# Shaping a Helical Minibinder against PAI 1

A phenylalanine, followed in its loop by proline and valine, gave a distinctly hydrophobic edge to the binding site on protease synthase and sporulation negative regulatory protein PAI 1, from Bacillota. A 71-residue minibinder was mutated against this target, and each mutant was compared with the parent sequence, the best design up to that point. All structures and binding effects came from computation, not experiment.

Target sequence: MNLVFKKITTDDIAKLQQIAKDTFRETFGHHNTDAELAAYFNTAFSHETLTKEVLNPESQHYFAILDGTIAGYLKLNQGAAQTEQELENAFEVQRIYVLQAFQGQGLGKFLFEKALQLACETDCEWVWLGVWDQNYKAQRFYAKYQFERFGEHQFPVADKVDTDWLLRRSVASLQAQFGNK

Starting binder: SDEEEARRTELLLRLVKKAEPRVYRGIARRFGIDEAAPPEERAEAYLRFAAWHREGPEFLERVFQRLMGQF

In silico complex, binder last:
């Protein structure tokens, strides 16, 4: 088993395009036709759009590659690129995704631990993420890494308010654990 | 352009409507989306949603996490 963590650059836009389409299809493909999905892909996942995202200096994007196949990806943000602005000097783990065919092989843990290692290389005070309040499996996973709730974000666009818990861990504590000083 | 953003938003919301009709109804109520309205009025509503999404929570990430579950 050969598992590789690779930073996405502008040389990788076609591959990024493909995984973006594949992940979106896994989410929406049960209910929508290929033509409906393609109409959206042509606007949202264009080469130009994805190139701009990869070039944003406040975001970082990585593949998980298992035995030469892209199996997942990771998106990390700082500064204005973050999806929430509640913490000063913070490093966001925005997205960890493992394609359905590759789930159950520890790739989510691999990507998350790489994200924590990268956070330790910054001057940020906090690493943080959001998690749906009903996603108990993910909450248990993050608790094993000593993430603690510090806030919430409510999405009042459903019939009921959906809530994300906002979880954080200090970078200093991660640095002590990993020995990066 | 506003026209491109309104169209992209319409296409996204068509996908959401089929995948998560409860979420779609909440969006439609909050942002005044009426599918029976004239095209110009619909485009304005799509742009109100797009501006809210752009300024705050990552709507796609929220819907994505909810529908996919965690890894």
């Amino acid at each position: 088993m050969n598992l590789v963590f690779k930073k996405i650059t502008t040389d990788d836009i076609a591959k990024l395009q493909q995984i973006a389409k594949d992940t979106f299809r896994e989410t929406f493909g049960h209910h929508n036709t290929d033509a409906e999905l393609a109409a959206y892909f042509n606007t949202a996942f264009s080469h130009e759009t994805l190139t701009k995202e990869v070039l944003n200096p406040e975001s970082q994007h990585y593949f998980a590659i298992l035995d030469g196949t892209i199996a997942g990806y990771l998106k990390l943000n700082q500064g204005a690129a973050q999806t929430e602005q509640e913490l000063e000097n913070a490093f966001e783990v925005q997205r960890i995704y493992v394609l359905q065919a590759f789930q159950g092989q520890g790739l989510g843990k691999f990507l998350f631990e790489k994200a924590l290692q990268l956070a330790c290389e910054t001057d940020c005070e906090w690493v943080w993420l959001g998690v749906w309040d009903q996603n108990y499996k993910a909450q248990r996973f993050y608790a094993k890494y000593q993430f603690e709730r510090f806030g919430e974000h409510q999405f009042p666009v459903a019939d009921k308010v959906d809530t994300d818990w906002l979880l954080r861990r200090s970078v200093a504590s991660l640095q002590a654990q990993f020995g990066n000083k | 352009s506003d026209e491109e953003e309104a169209r992209r938003t319409e296409l996204l919301l068509r996908l959401v409507k089929k995948a998560e009709p409860r979420v779609y109804r909440g969006i439609a109520r909050r942002f005044g989306i009426d599918e029976a309205a004239p095209p110009e009025e619909r485009a304005e509503a799509y742009l109100r949603f797009a501006a809210w999404h752009r300024e705050g929570p990552e709507f796609l990430e929220r819907v994505f996490q909810r529908l996919m579950g965690q890894f």

## Helix 1 and its helix 4 neighbours

The first mutant put leucine in place of Arg14, which grazed target Asn32, and tyrosine in place of Leu15, which nestled among target Phe24, Asn32, Glu36, Leu37 and Tyr40. It was predicted to bind far worse. No reliable complex emerged; the bulky ring may have overfilled the pocket, but the mutations were not separated.

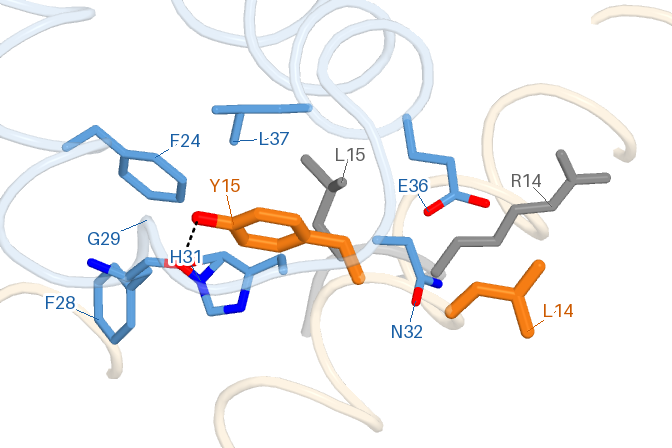
Leucine in place of Arg14 and tyrosine in place of Leu15, with old side chains gray, new ones orange, and target residues, including Phe24, Asn32 and Glu36, blue. Here and below, any dashes link polar atoms that lie close in one sampled model; a bond that most other predictions lack is treated as absent in the text.

Binder Lys18 formed a salt bridge with target Glu36 and hydrogen-bonded to the backbone of target His31, while binder Leu60 only brushed target Phe24 and Tyr40. With glutamate in place of Lys18 and valine in place of Leu60, the design came out far behind in the prediction. Its placement became uncertain, possibly through repulsion from target Glu36.

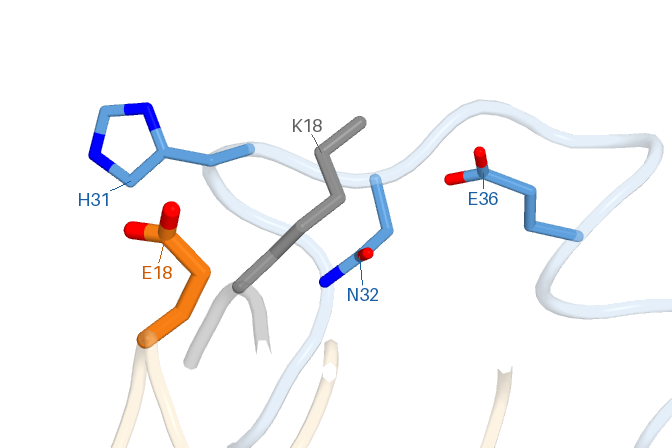
Glutamate in place of Lys18, beside target His31, Asn32 and Glu36.

Arginine in place of Lys18 kept a positive charge facing the same partners. This mutant was also predicted to bind far worse and could not be docked reliably, suggesting that lysine's shape mattered as well as its charge.

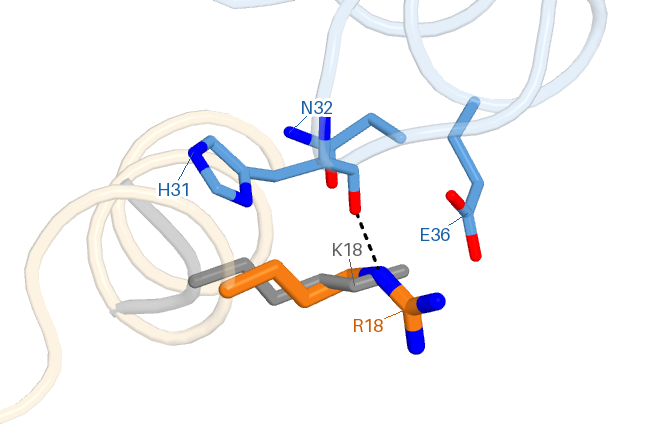
Arginine in place of Lys18, beside target His31, Asn32 and Glu36.

On helix 4, methionine in place of Glu61 and phenylalanine in place of Arg66 replaced the salt-bridge partners of target Arg95 and Asp162, respectively. Predicted binding was essentially unchanged, and the parent sequence stayed. The binder shifted, bringing Met61 against target Phe24 and Phe66 against target Trp132 and Asn135, so new packing may have offset the lost charge pairs.

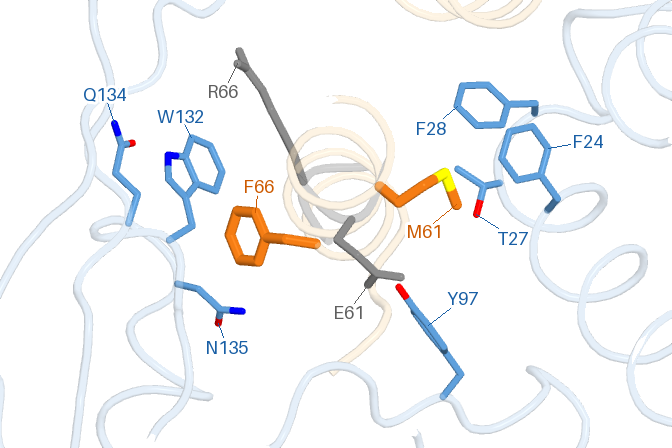
Methionine in place of Glu61 and phenylalanine in place of Arg66, with target Phe24, Trp132 and Asn135.

Alanine in place of Leu12 shortened a side chain that lay against target Phe24 and Tyr40. The mutant came out behind in the prediction. It had no dependable binding mode, perhaps because a methyl group could not reach those rings.

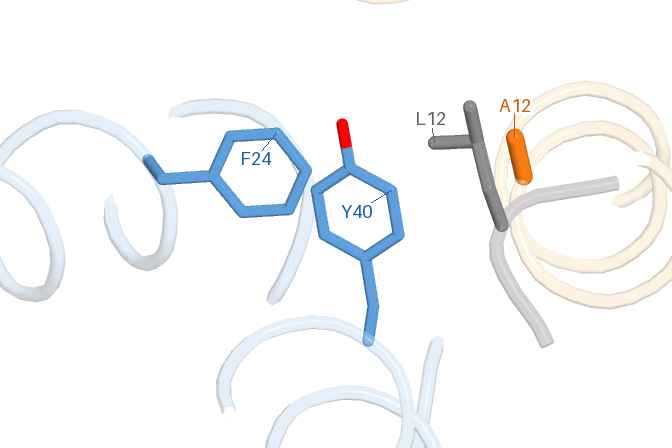
Alanine in place of Leu12, near target Phe24 and Tyr40.

## The periphery and the target's Phe155 loop

Aspartate in place of Glu20 trimmed a binder loop residue with no lasting target contact. The mutant was predicted to bind far better and became the parent sequence. The binder resettled, with Leu11 moving from target Tyr40 to Ala35 and Glu36, and Arg14 also meeting target Glu36. Asp20 itself lay near the like-charged target Asp162, which could not explain the gain; the shorter side chain may have acted indirectly through loop geometry.

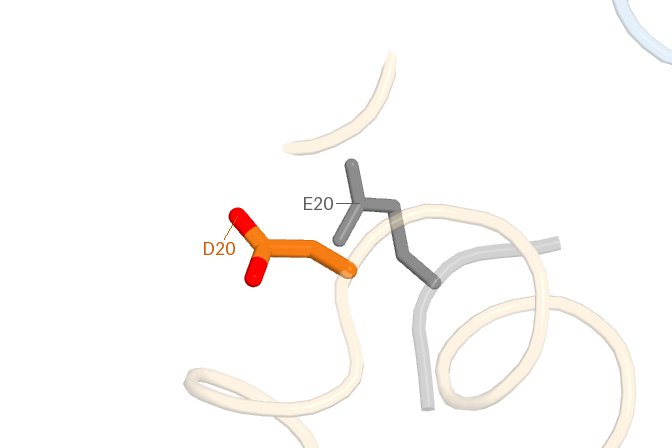
Aspartate in place of Glu20, with no target residue close enough to draw.

Binder Phe59 rested on target Phe155, Pro156 and Val157. Lysine in place of Phe59 came out far behind in the prediction. Although the lysine paired with target Glu84 and hydrogen-bonded to target His153, the binder moved, and Leu11 and Arg14 lost their new contacts. That displacement may have outweighed the polar gains.

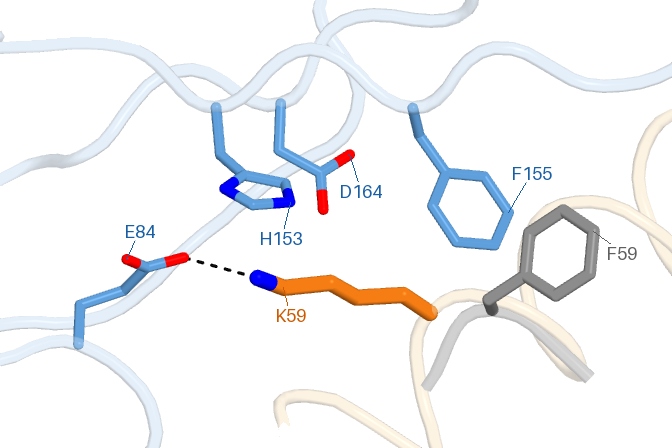
Lysine in place of Phe59, near target Glu84, His153 and Phe155, with the old binder superimposed on the new pose.

Alanine in place of Glu3 removed a charge early in helix 1 that had no persistent target partner. It was predicted to bind worse. Ala3 likewise stayed clear of the target, and the distant binder Gln70 lost its packing against target Tyr97; local contacts offered no explanation.

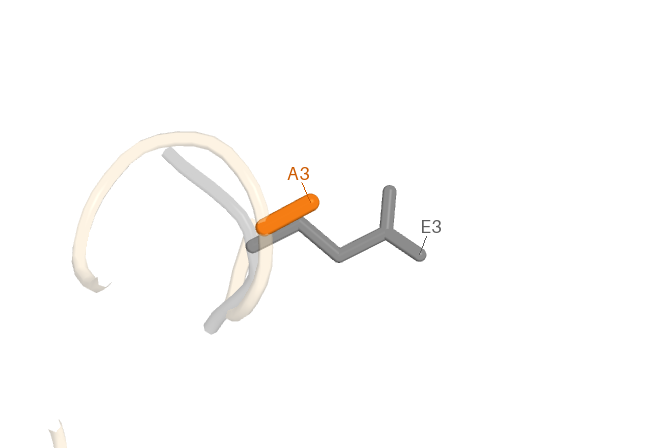
Alanine in place of Glu3, with no target residue close enough to draw.

## Helix 4, the tail and the target's strands

Binder Arg62 formed a salt bridge with target Glu84, hydrogen-bonded to target His153 and the Thr83 backbone, and leaned on target Phe155. With alanine in place of Arg62, the design was predicted to bind far worse. No trustworthy complex remained, probably because alanine could supply none of this side-chain network.

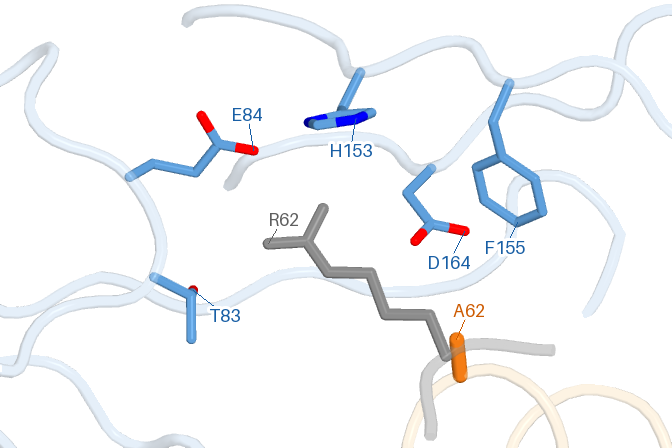
Alanine in place of Arg62, near target Thr83, Glu84, His153 and Phe155.

The next mutant carried phenylalanine in place of Trp52, which touched target Pro156 and Val157 from helix 3, and arginine in place of Met68, a tail residue surrounded by target Thr23, Phe24, Thr27, Phe28 and Tyr97. It came out far behind in the prediction. Phe52 kept only target Pro156, while Arg68 kept target Tyr97 and added a hydrogen bond to the target's Val98 backbone. Lost hydrophobic packing at either position could have been responsible.

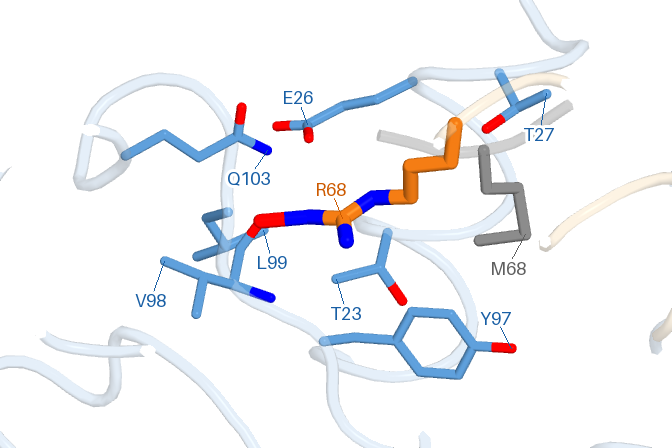
Arginine in place of Met68, near target Thr27, Tyr97 and Val98.

Histidine in place of Arg29, the helix 2 partner of target Asp159, accompanied threonine in place of Glu61, which bonded to target Gln94 and Arg95. The pair was predicted to bind far worse. Neither new residue held a steady contact, and the binder shifted, plausibly because two salt bridges had gone.

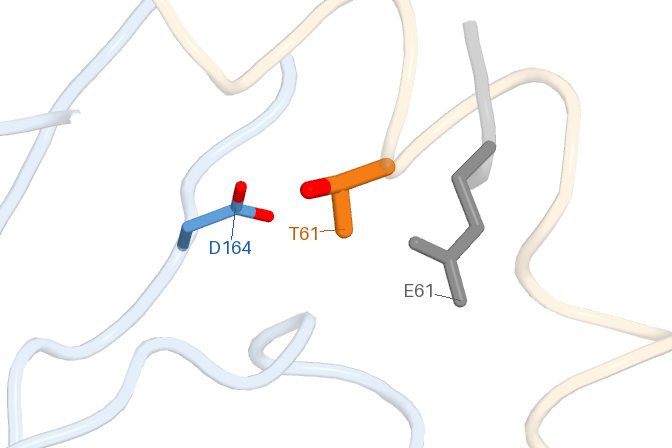
Threonine in place of Glu61, with target Asp164 and the old binder superimposed on the new pose.

## Helix 1 along the target's Glu36 helix

Lysine in place of Leu11, which sat against target Ala35 and Glu36, was combined with phenylalanine in place of Leu67, which touched target Phe28. In the prediction this mutant fell far behind, with no reliable placement. Either charge at a packing position or extra bulk beside target Phe28 may have been unsuitable.

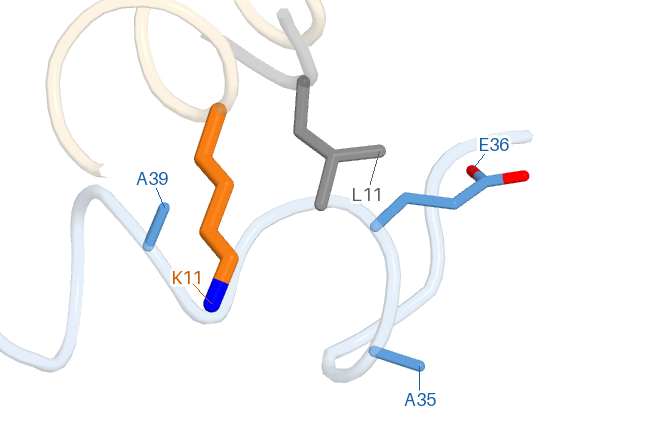
Lysine in place of Leu11, near target Ala35, Glu36 and Ala39.

Methionine in place of Leu12 lengthened a side chain that by then rested only on target Tyr40. It was predicted to bind far worse. Met12 merely skimmed target Ala39, Tyr40 and Thr43. Together with the alanine result, this suggested a need for leucine's branched shape, beyond simple hydrophobicity.

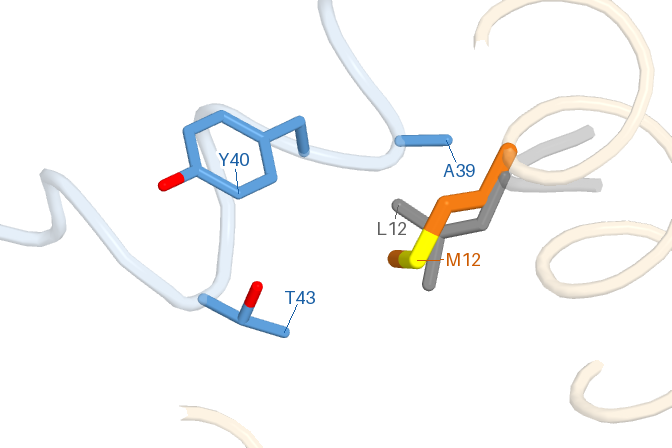
Methionine in place of Leu12, near target Ala39, Tyr40 and Thr43.

Glutamine in place of Arg8, which grazed target Ala39, came together with lysine in place of Phe59, the ring on the target's Phe155 loop. This mutant came out ahead in the prediction, and both mutations joined Asp20 in the parent sequence. Gln8 made only glancing contacts, while Lys59 lay along target Phe155 and Pro156, and binder Ile27, Trp52 and Leu60 gained packing against Phe155 as Arg62 and Arg66 lost it. Since Lys59 alone had fared poorly, Gln8 evidently made the difference in this pairing, though its own contacts did not show how.

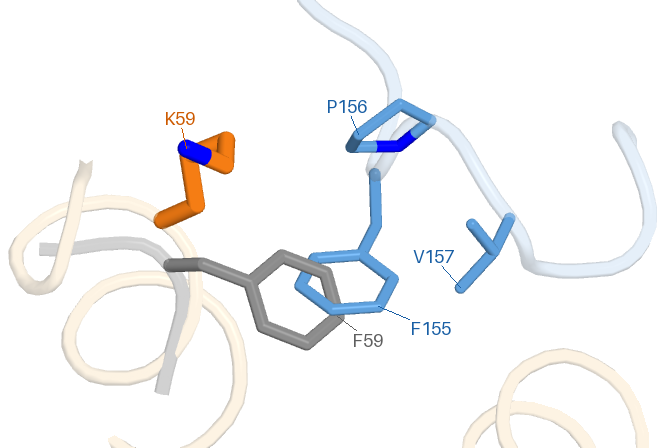
Lysine in place of Phe59, beside target Phe155, Pro156 and Val157.

## Polar contacts along the target's Arg95 strand

Aspartate in place of Glu61 shortened the acid that engaged target Gln94 and Arg95. The mutant was predicted to bind worse. Asp61 kept the salt bridge but hydrogen-bonded to target Tyr40 instead of Gln94, and binder Gln65 also lost its bond to target Gln94. Glutamate's reach therefore seemed useful in this orientation, although methionine had been tolerated in a double mutant of the starting design.

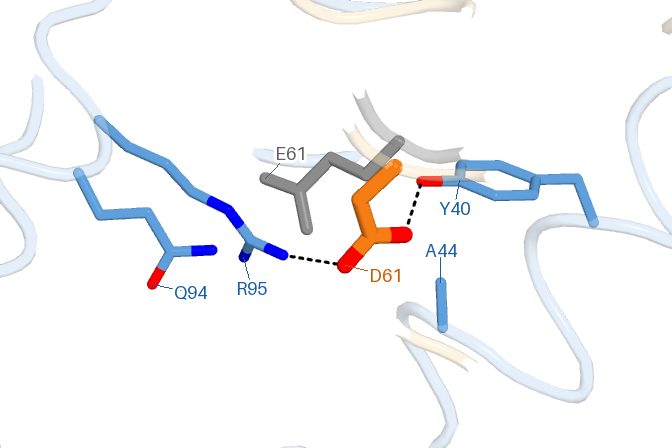
Aspartate in place of Glu61, near target Tyr40, Gln94 and Arg95.

Glutamate in place of Asp20, near target Asp162, restored the original residue, and glutamate in place of Gln70 charged a position that touched target Tyr97 and shared a backbone hydrogen bond with target Val98. The design came out far behind in the prediction. Glu20 had no stable partner, Glu70 only brushed target Trp132, and the binder shifted, taking Leu11 and Arg14 off target Glu36. Both the reversion and the lost tail contacts may have contributed.

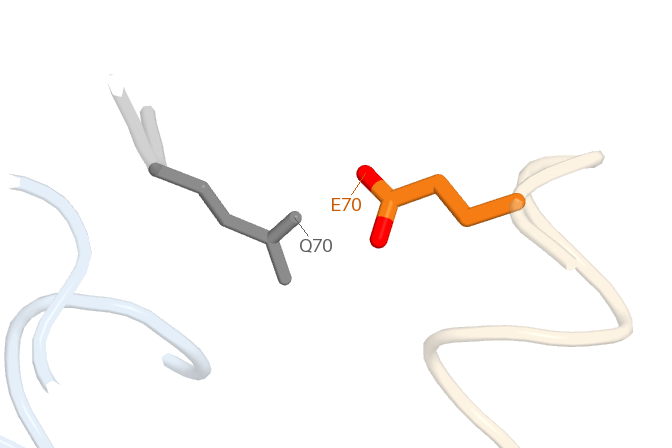
Glutamate in place of Gln70, with the old binder superimposed on the new pose and no target residue close enough to draw.

## The interface as a whole

The best design carried glutamine in place of Arg8, aspartate in place of Glu20 and lysine in place of Phe59. It was predicted to bind far better than the start, with a confidently modelled interface.

Final binder: SDEEEARQTELLLRLVKKADPRVYRGIARRFGIDEAAPPEERAEAYLRFAAWHREGPEKLERVFQRLMGQF

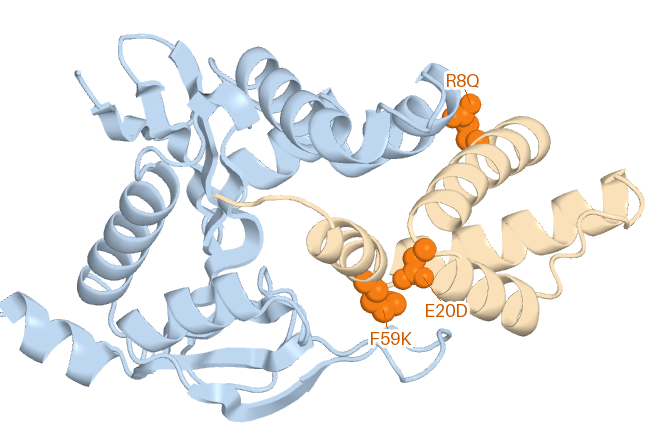
The final complex, with the target pale blue, the binder pale orange and the side chains that differ from the start as orange spheres.

On binder helix 1, the predictions favored leucine at position 12 against target Tyr40 and lysine at 18 beside target His31 and Glu36; the case for Leu11 and Leu15 rested on double mutants. They also favored aspartate at 20 and the accompanying orientation, since every mutant that shifted Leu11 and Arg14 off target Glu36 fell far behind.

On helix 4, they preferred long charged side chains: Glu61 for target Gln94 and Arg95, and Arg62 for target Glu84 and His153. The preferred model also covered the target's Phe155 loop with nonpolar binder residues, including Ile27, Trp52 and Leu60, and target Phe24 and Phe28 with binder Phe64 and Met68. The predictions weighed against shortening Glu61 or Arg62, removing the peripheral Glu3, introducing Lys59 without Gln8, and making even conservative substitutions at Leu12 or Lys18.